# Covering a greasy, proline-studded face: an 85-residue binder on a YopX-domain protein

Picture the surface the binder has to cover. It is mostly nonpolar: leucines and a phenylalanine on strands, and around them loops carrying prolines, a tryptophan, a tyrosine and a methionine. Among these sit a few polar groups, including backbone that can still hydrogen-bond and an occasional acidic side chain. The target is a YopX protein domain-containing protein from a bacterium.

Target sequence: MRLNEFRVYCEFEINGRLEKCMESPASWFLLTQAGTLLSYGPLEMPQPLGKKYKKAIPLFYTGLKDKNRKKIFEGDIIEIDDDWESGEGERGVVRWDEKNAMFRLFCYTKYGGEGWFMPENKTWMKLKIIGNIYENPDFIKN

The binder is a small protein with three strands and two helices.

Starting binder sequence: MTVPNPEDVEVLSAYITEAGILVATVEDEDGEEYEISPINPDGLPVPDKKVTLEEFEAVLDSLSDDEKVNLQKLMTLAVNKLESQ

Structure prediction before any mutation:
Amino acid sequence: MRLNEFRVYCEFEINGRLEKCMESPASWFLLTQAGTLLSYGPLEMPQPLGKKYKKAIPLFYTGLKDKNRKKIFEGDIIEIDDDWESGEGERGVVRWDEKNAMFRLFCYTKYGGEGWFMPENKTWMKLKIIGNIYENPDFIKN
Amino acid sequence: MTVPNPEDVEVLSAYITEAGILVATVEDEDGEEYEISPINPDGLPVPDKKVTLEEFEAVLDSLSDDEKVNLQKLMTLAVNKLESQ
Repeated sequence: MRLNEFRVYCEFEINGRLEKCMESPASWFLLTQAGTLLSYGPLEMPQPLGKKYKKAIPLFYTGLKDKNRKKIFEGDIIEIDDDWESGEGERGVVRWDEKNAMFRLFCYTKYGGEGWFMPENKTWMKLKIIGNIYENPDFIKN
Repeated sequence: MTVPNPEDVEVLSAYITEAGILVATVEDEDGEEYEISPINPDGLPVPDKKVTLEEFEAVLDSLSDDEKVNLQKLMTLAVNKLESQ
């Protein structure tokens, strides 16, 4: 069975401070076949995430790369180079579409419209990753 | 010295050392068996001693991104193997 590559966005508390990171590759995490996210290191058995983790989100590799040959992961923000009359390209978020069991772009328009867009595989290679929703939440808002 | 691609090896068994190190026993395409762990990801013998965080970080820093992915996948297979044993 082929294991899917993933990275982990995490937020954890150290000494009363919230630390944020994107672990890519996710070297400190294992994802079991049951879908359980475990933390580990050479000093500790693999174990469920402790209370210091306020957020830990596995973000799966889509199997596709953008125009700069960067791997496209779940949660990535993709700039669509088409000018939809605004002078700036629209932006979409890579999300798993449960209804269709596939990764798609969920796009937002300037005027409050939103919806799914499914580029063909060859079109993904023409798109550009500009960030992700965890590190760059403002990129989806005007 | 490279971390093998999980597609090129089979995880035969796994265990955790007294020091808490997850170890996978793998078999390569030639039938050779060896051990892989986070501290010795290229198949060198696993040390029978406690490993510091700094030592583990040094191992990770020595790996390419592709090798880190391979290691993570191998250790994931190891923990699944350990749970099924």

At the start, the binder's helix 1 (L53, F56, E57, L60) lies over the target's W28, S27 and P42. Its helix 2 runs past the target's L3, E5, F6, P25 and Q33. Strand residues I16 and L22 meet the target's P46, and the loop residue P38 meets Y40.

Every structure and binding effect here is computed; nothing has been measured. Each mutant below is built on the best design so far, which at first is the starting design.

## E7Y and P38R

The first mutant changes two loop residues. The binder's E7 has no lasting contact with the target, while its P38 rests against the target's Y40. Does making E7Y and P38R together help the binder stick better to the target, as predicted?

Result: No, the predicted binding gets worse, so the starting design stays the best design so far. The model finds no dependable placement for either new side chain. One possible reason is that P38R puts a long, charged side chain where a compact nonpolar one met an aromatic ring.

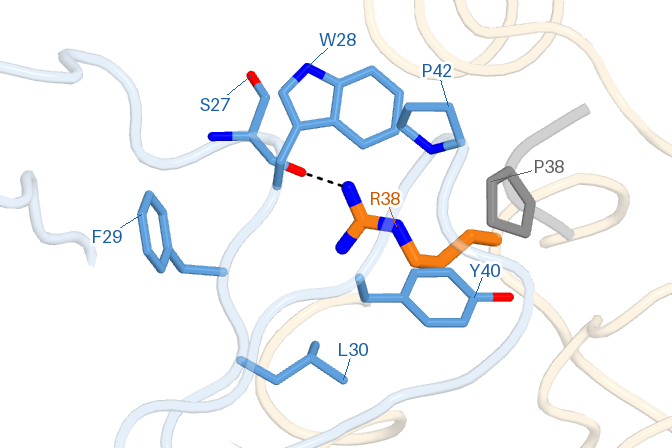
P38R in close-up, with the old side chain gray, the new one orange, and the target's S27, W28, F29, L30, Y40 and P42 blue. These views use one predicted model apiece and draw its polar contacts as dashes; the text goes by what most predictions agree on, which may be fewer bonds.

## F56M, K68E and K73A

Now three helix swaps at once. On helix 1, the binder's F56 covers the target's W28 and P42. On helix 2, K68 lies against P25 and K73 against L3. Predicted gain, loss or no change from F56M, K68E and K73A?

Result: Loss, by prediction, and the best design so far is kept. No reliable new contacts can be read from the model. Two of the swaps remove positive charge from a helix that passes the target's acidic E5, which may be a cost. The mutant cannot say how much F56M contributes.

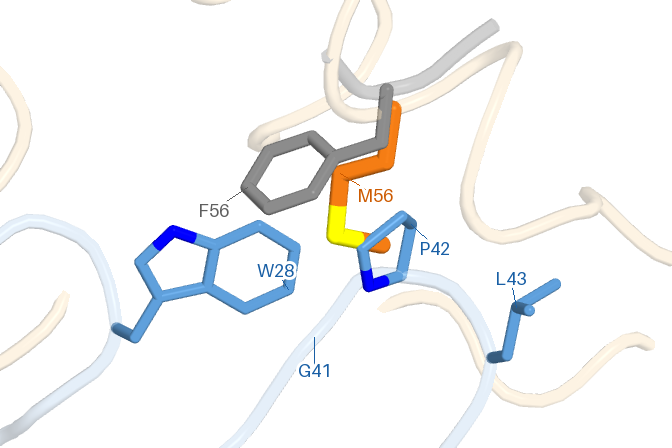
F56M laid onto the earlier design's pose, with the target's W28, G41, P42 and L43.

## L60F, D61A and Q72R

The binder's L60, on helix 1, packs against the target's S27 and W28. Its neighbor D61 has no lasting contact. On helix 2, Q72 touches F6, and its side chain hydrogen-bonds to the backbone of F29. Would the binder be predicted to bind better or worse after L60F, D61A and Q72R?

Result: Worse, apparently, on the prediction, and the best design so far does not change. The new side chains have no trustworthy position. Q72R replaces a neutral amide that was bonding to the target with a larger, charged group, and that may be part of the loss.

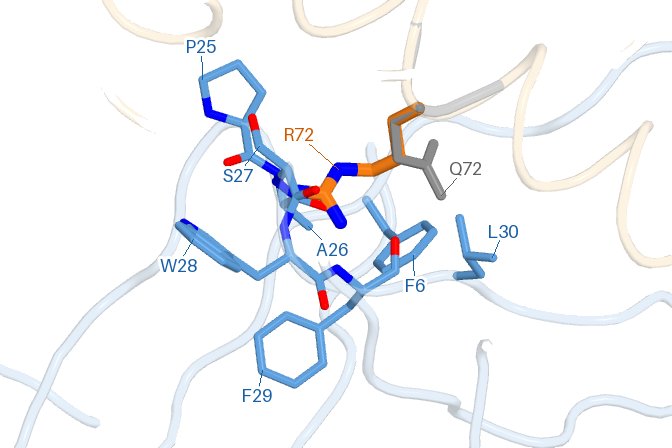
Q72R laid onto the earlier design's pose, with the target's F6, P25, A26, S27, W28, F29 and L30.

## K50H and F56L

K50 sits in a loop of the binder and only grazes the target's L43. F56 is still the helix 1 residue over W28 and P42. Classify the K50H and F56L mutant as predicted to be affinity-enhancing, affinity-reducing or neutral.

Result: Affinity-reducing, according to the prediction, so the starting design is still the one to build on. The model settles on no clear contacts for H50 or L56. Leucine is shorter than phenylalanine, so L56 may reach the target less well, though K50H came along too.

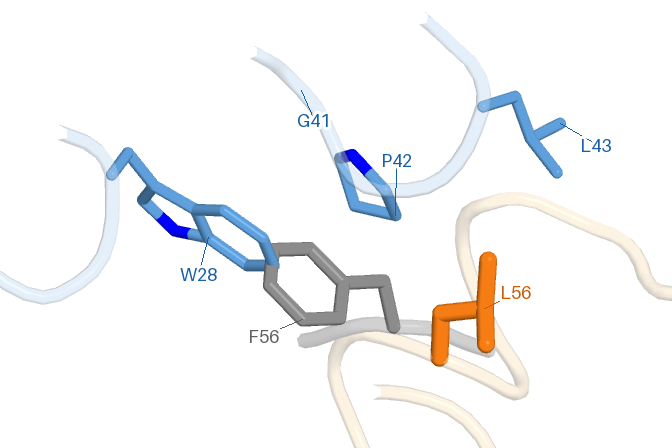
F56L in close-up, with the target's W28, G41, P42 and L43.

## L77W and E83L

Both swaps fall on helix 2. The binder's L77 packs on the target's L3, and E83, near the end of the helix, just grazes T32. Thinking about L77W and E83L for the binder: worth it?

Result: Probably, yes. A large gain in binding is predicted, and this mutant becomes the best design so far. W77 keeps the contact with L3, and L83 now packs on T32. Elsewhere, the binder's P6 reaches L3, while N80 touches T32 and adds a side-chain hydrogen bond to the backbone of L31. Both swaps offer more nonpolar surface to the target, a likely help, but nothing here separates their shares.

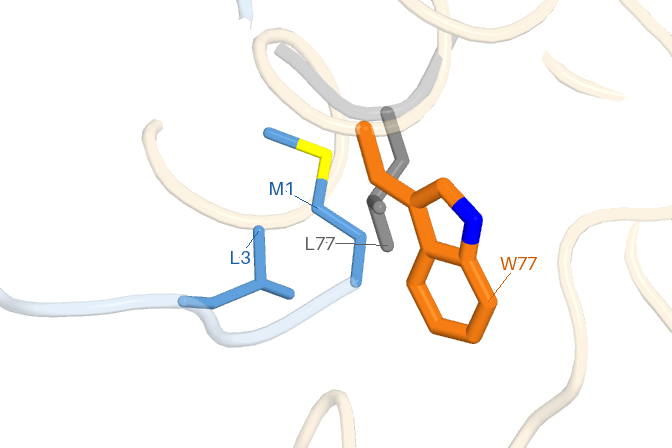
L77W in close-up, with the target's M1 and L3.

## G20W, K68H and Q72I

The binder's G20, on strand 2, lightly brushes the target's E44, M45 and P46. K68 packs on P25. Q72 still touches F6 and hydrogen-bonds through its side chain to the backbone of F29. Does the combination of G20W, K68H and Q72I sacrifice predicted binding strength?

Result: Yes, strength is sacrificed, and by a large margin in the prediction. The best design so far keeps its place. None of the three new side chains has a position worth trusting. Isoleucine has no polar side-chain group with which to replace the bond Q72 made, which may explain some of the loss.

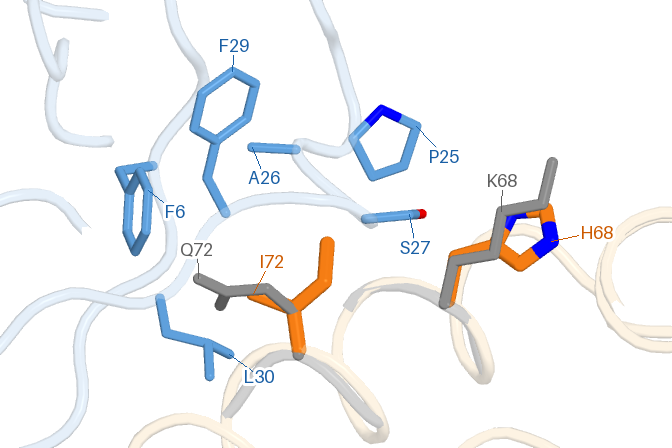
Q72I and K68H laid onto the earlier design's pose, with the target's F6, P25, A26, S27, F29 and L30.

## I39A and L53K

In the best design so far, the binder's L53, on helix 1, packs on the target's P42. I39, in a loop, makes no lasting contact. Do I39A and L53K make the binder stick better, as predicted?

Result: No, binding is predicted to be far worse, and the mutant is set aside. The model gives no firm contacts for A39 or K53. The old contacts do not explain so large a drop. Trading a nonpolar side chain for a charged one may cost something with the rest of helix 1 as it stands.

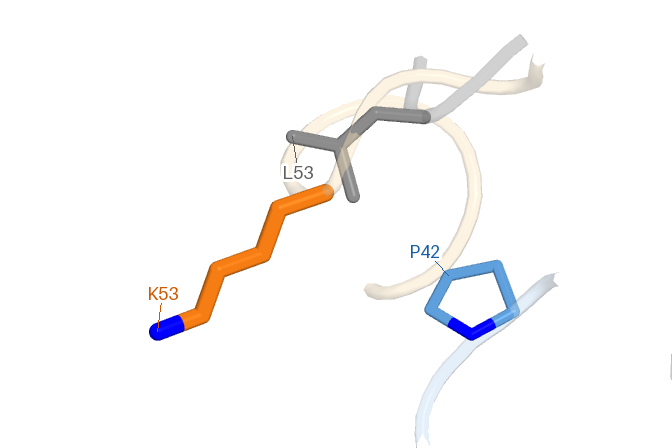
L53K in close-up, with the target's P42.

## T25V and L53K

Here L53K returns with a different partner. The binder's T25 lies on strand 2 without a lasting contact, and L53 again packs on P42. Predicted gain, loss or no change from T25V and L53K?

Result: Loss, and a large one by prediction. The best design so far carries on unchanged. Again, no new contact can be relied on. The same possible cost of a charge at 53 applies, but since L53K has never been tried alone, it is a shared suspect and no more.

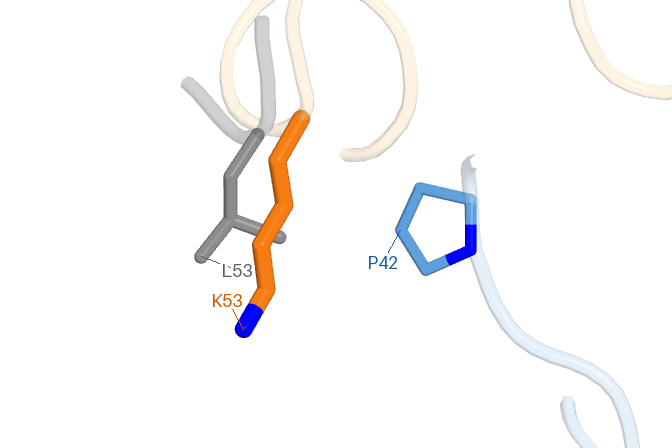
L53K, this time made with T25V, with the target's P42.

## I16L and N80R

The binder's I16, on strand 1, packs on the target's M45. N80, on helix 2, touches M1, T32 and Q33, and its side chain hydrogen-bonds to the backbone of L31 and Q33. Would the binder be predicted to bind better or worse after I16L and N80R?

Result: Much worse, the prediction says, so the best design so far stands. The model cannot place L16 or R80 with any assurance. N80R swaps a small neutral amide for a long charged side chain, which probably disturbs those two bonds. I16L is a milder change, though its share is unknown.

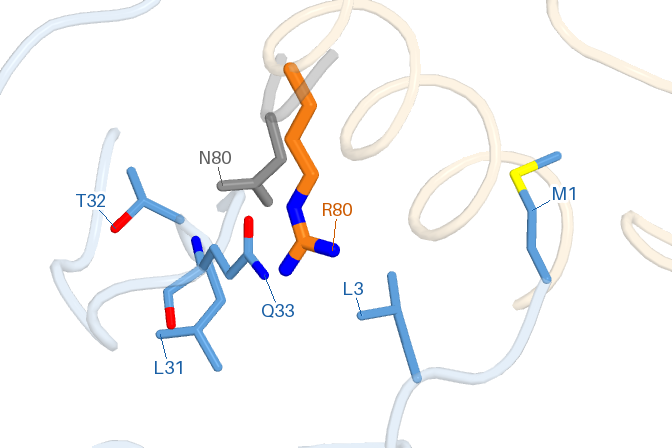
N80R in close-up, with the target's M1, L3, L31, T32 and Q33.

## K73L and L83F

Two more helix 2 residues. The binder's K73 packs on the target's L3 and E5, and L83 packs on T32. Classify the K73L and L83F mutant as predicted to be affinity-enhancing, affinity-reducing or neutral.

Result: Affinity-reducing, strongly so in the prediction, and the best design so far is retained. Neither new side chain has a dependable position. K73L gives up a positive charge beside the acidic E5, a plausible loss, but L83F may matter as well.

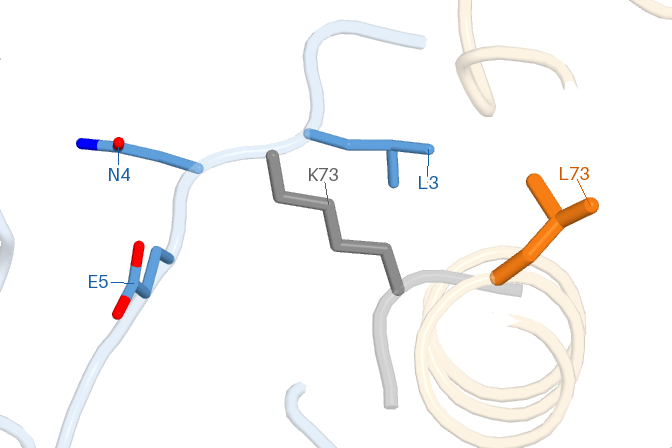
K73L laid onto the earlier design's pose, with the target's L3, N4 and E5.

## I36Y and N80D

The binder's I36, on strand 3, has no lasting contact with the target. N80 is as before: packed on M1, T32 and Q33, with side-chain hydrogen bonds to the backbone of L31 and Q33. Thinking about I36Y and N80D for the binder: worth it?

Result: Probably not; binding is predicted to fall a long way, and the best design so far is untouched. No new contacts can be trusted. Aspartate is close to asparagine in size but carries a negative charge in place of the amide, so the hydrogen bonds may suffer. I36Y could also contribute.

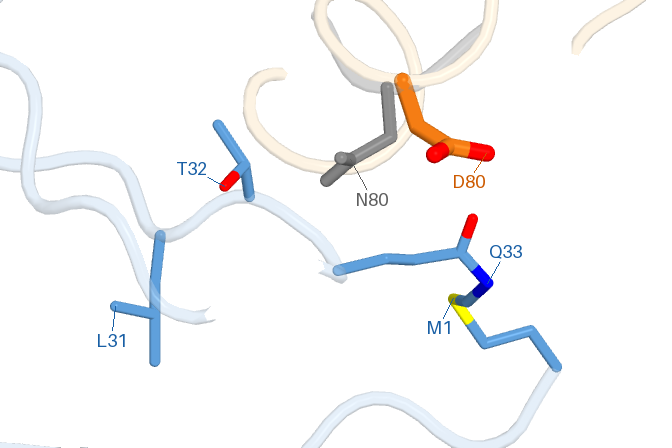
N80D in close-up, with the target's M1, L31, T32 and Q33.

## L53K, F56M and V59T

This mutant puts three swaps on helix 1. The binder's L53 packs on the target's P42, F56 covers W28 and P42, and V59 has no lasting contact. Does making L53K, F56M and V59T together sacrifice predicted binding strength?

Result: No, strength improves, and by a large step in the prediction. This mutant is now the best design so far. K53 and M56 both pack on P42 and L43, while T59 still makes no lasting contact. The binder's P38 picks up W28, and E57 picks up P42. Lysine and methionine are both long and flexible, which may let them share this patch. The three swaps came together, so none can be credited alone.

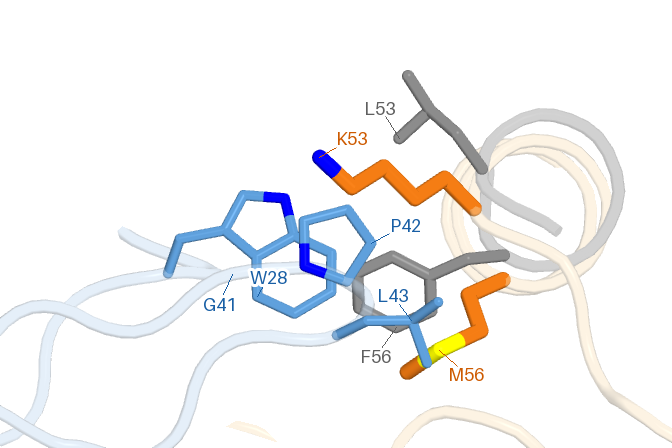
F56M and L53K in close-up, with the target's W28, G41, P42 and L43.

## I39A and L60M

I39A comes back, now on the new background. The binder's I39 still has no lasting contact, and L60 packs on the target's S27 and W28. Do I39A and L60M make the binder stick better, as predicted?

Result: Yes, a plain improvement is predicted, and this mutant becomes the best design so far. M60 holds the same two target residues, and A39 remains out of contact. The side chain of Q72 now hydrogen-bonds to the backbone of F6 and A26, having let go of F29. Methionine's flexibility may suit the spot beside W28, but the contacts do not show which swap brings the gain.

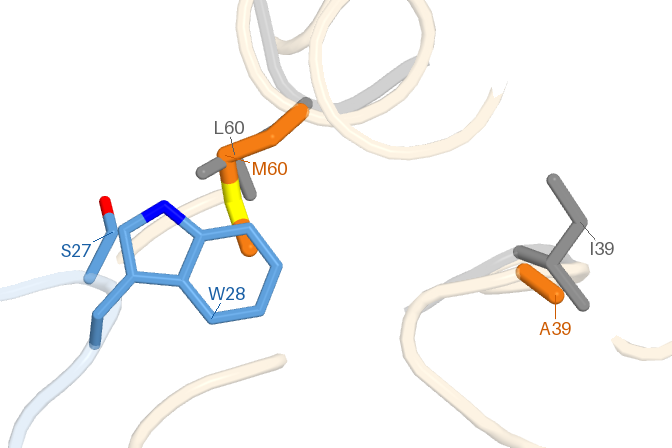
L60M and I39A in close-up, with the target's S27 and W28.

## A19M, D65I and M75I

The binder's A19, in a loop, just grazes the target's L43. On helix 2, D65 packs on P25 and M75 on Y40. Predicted gain, loss or no change from A19M, D65I and M75I?

Result: Loss, again large in the prediction, and the best design so far holds. The model offers no firm placement for the new side chains. Isoleucine is shorter and less flexible than methionine, so I75 may meet Y40 less well. The other two swaps remain possible causes.

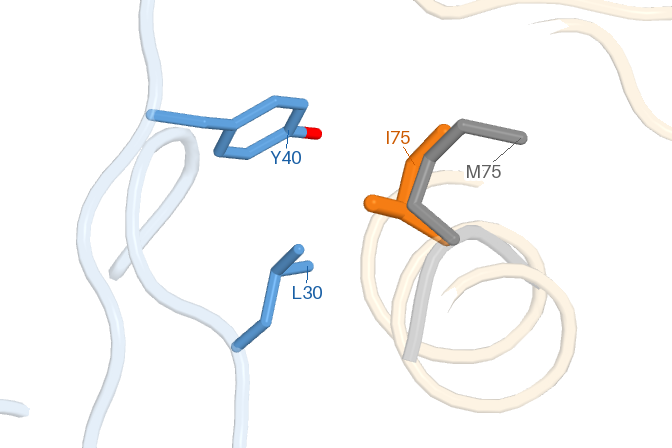
M75I laid onto the earlier design's pose, with the target's L30 and Y40.

## Q72H and T76Q

The binder's Q72 touches the target's F6 and hydrogen-bonds through its side chain to the backbone of F6 and A26. One turn along helix 2, T76 packs on L31. Would the binder be predicted to bind better or worse after Q72H and T76Q?

Result: Far worse, as predicted, and the best design so far remains in place. Neither H72 nor Q76 settles into a reliable position. Histidine replaces the flexible amide with a ring, which may not keep both bonds. T76Q adds length beside L31 and may share the blame.

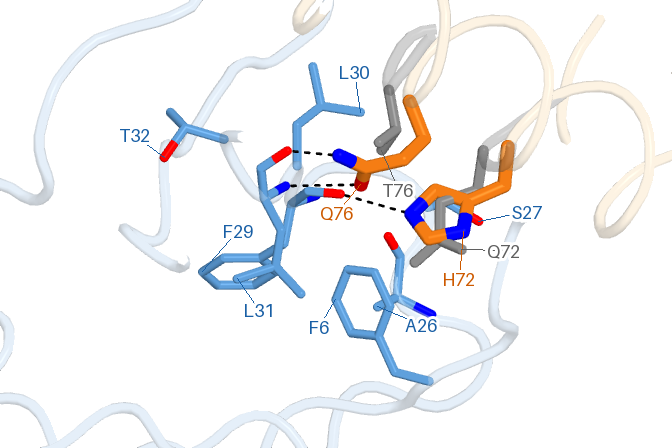
Q72H and T76Q in close-up, with the target's F6, A26, S27, F29, L30, L31 and T32.

## G20N, D65N and L83W

The binder's G20 makes a backbone-to-backbone hydrogen bond with the target's M45. D65 packs on P25, and L83 on T32. Classify the G20N, D65N and L83W mutant as predicted to be affinity-enhancing, affinity-reducing or neutral.

Result: Neutral, by prediction, so the swaps are not carried forward. N20 keeps the backbone bond and also packs on L43, E44 and M45. N65 stays on P25. W83 packs on L38 and P46 instead of T32, and V79 gains L38. The added contacts bring no predicted benefit; perhaps the loss of T32 offsets them.

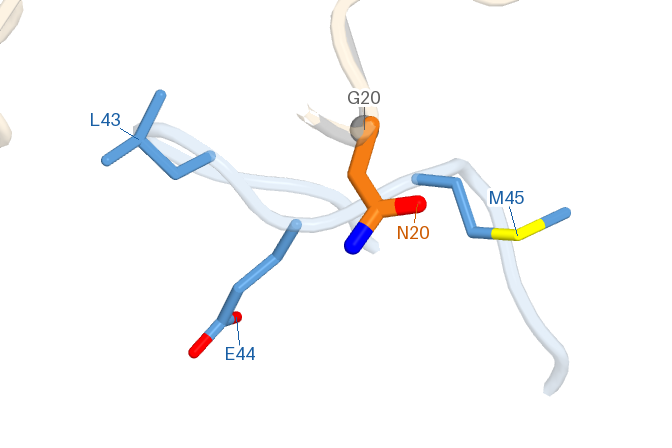
G20N in close-up, with the target's L43, E44 and M45.

## The best design overall

The I39A and L60M mutant finishes as the best design. It differs from the start by I39A, L53K, F56M, V59T, L60M, L77W and E83L, and is predicted to bind far better.

Final binder sequence: MTVPNPEDVEVLSAYITEAGILVATVEDEDGEEYEISPANPDGLPVPDKKVTKEEMEATMDSLSDDEKVNLQKLMTWAVNKLLSQ

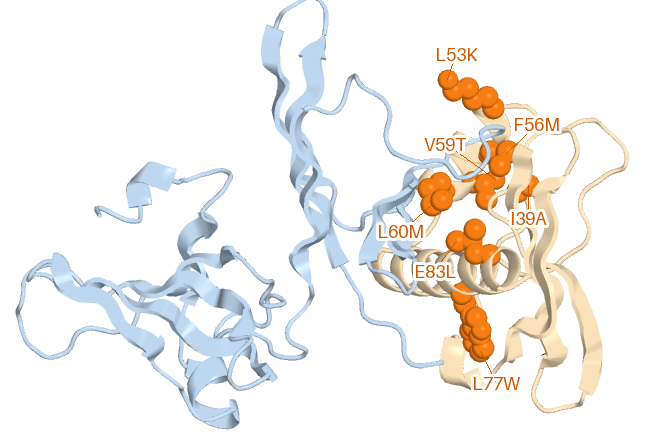
The whole final complex, with the target pale blue, the binder pale orange, and the side chains that differ from the start shown as orange spheres.

## What this target wants from a binder

The predictions favor a helix 2 that pairs nonpolar packing with a few exact polar contacts. Position 72 is best left as glutamine: arginine, isoleucine and histidine all appeared in losing mutants. Position 80 favors asparagine, since arginine and aspartate fared no better. Both residues hydrogen-bond to target backbone through their side chains, and both were always changed in company, so the case is strong but not closed.

Near the target's L3 and E5, the predictions favor keeping lysine at 73, and lysine at 68 beside P25; every mutant that replaced either one lost. A large nonpolar side chain at 77 and leucine at 83 arrived together with a large gain. Tryptophan at 83 looks tolerable, while phenylalanine there appeared only in a loss.

On helix 1, over W28, P42 and L43, long flexible side chains are favored: lysine at 53, methionine at 56 and 60. Context matters here. L53K lost twice with F56 in place and won alongside F56M and V59T, and F56M itself lost in other company. These positions are better designed as a set.

Around the edges, the predictions give reason to avoid arginine at 38, tryptophan at 20 and isoleucine at 65 or 75, though each was tested only with partners. Asparagine at 20 and 65 seems harmless. The broader lesson is to match the nonpolar patches, protect the side chains that bond to backbone, and not expect extra contacts alone to improve the prediction.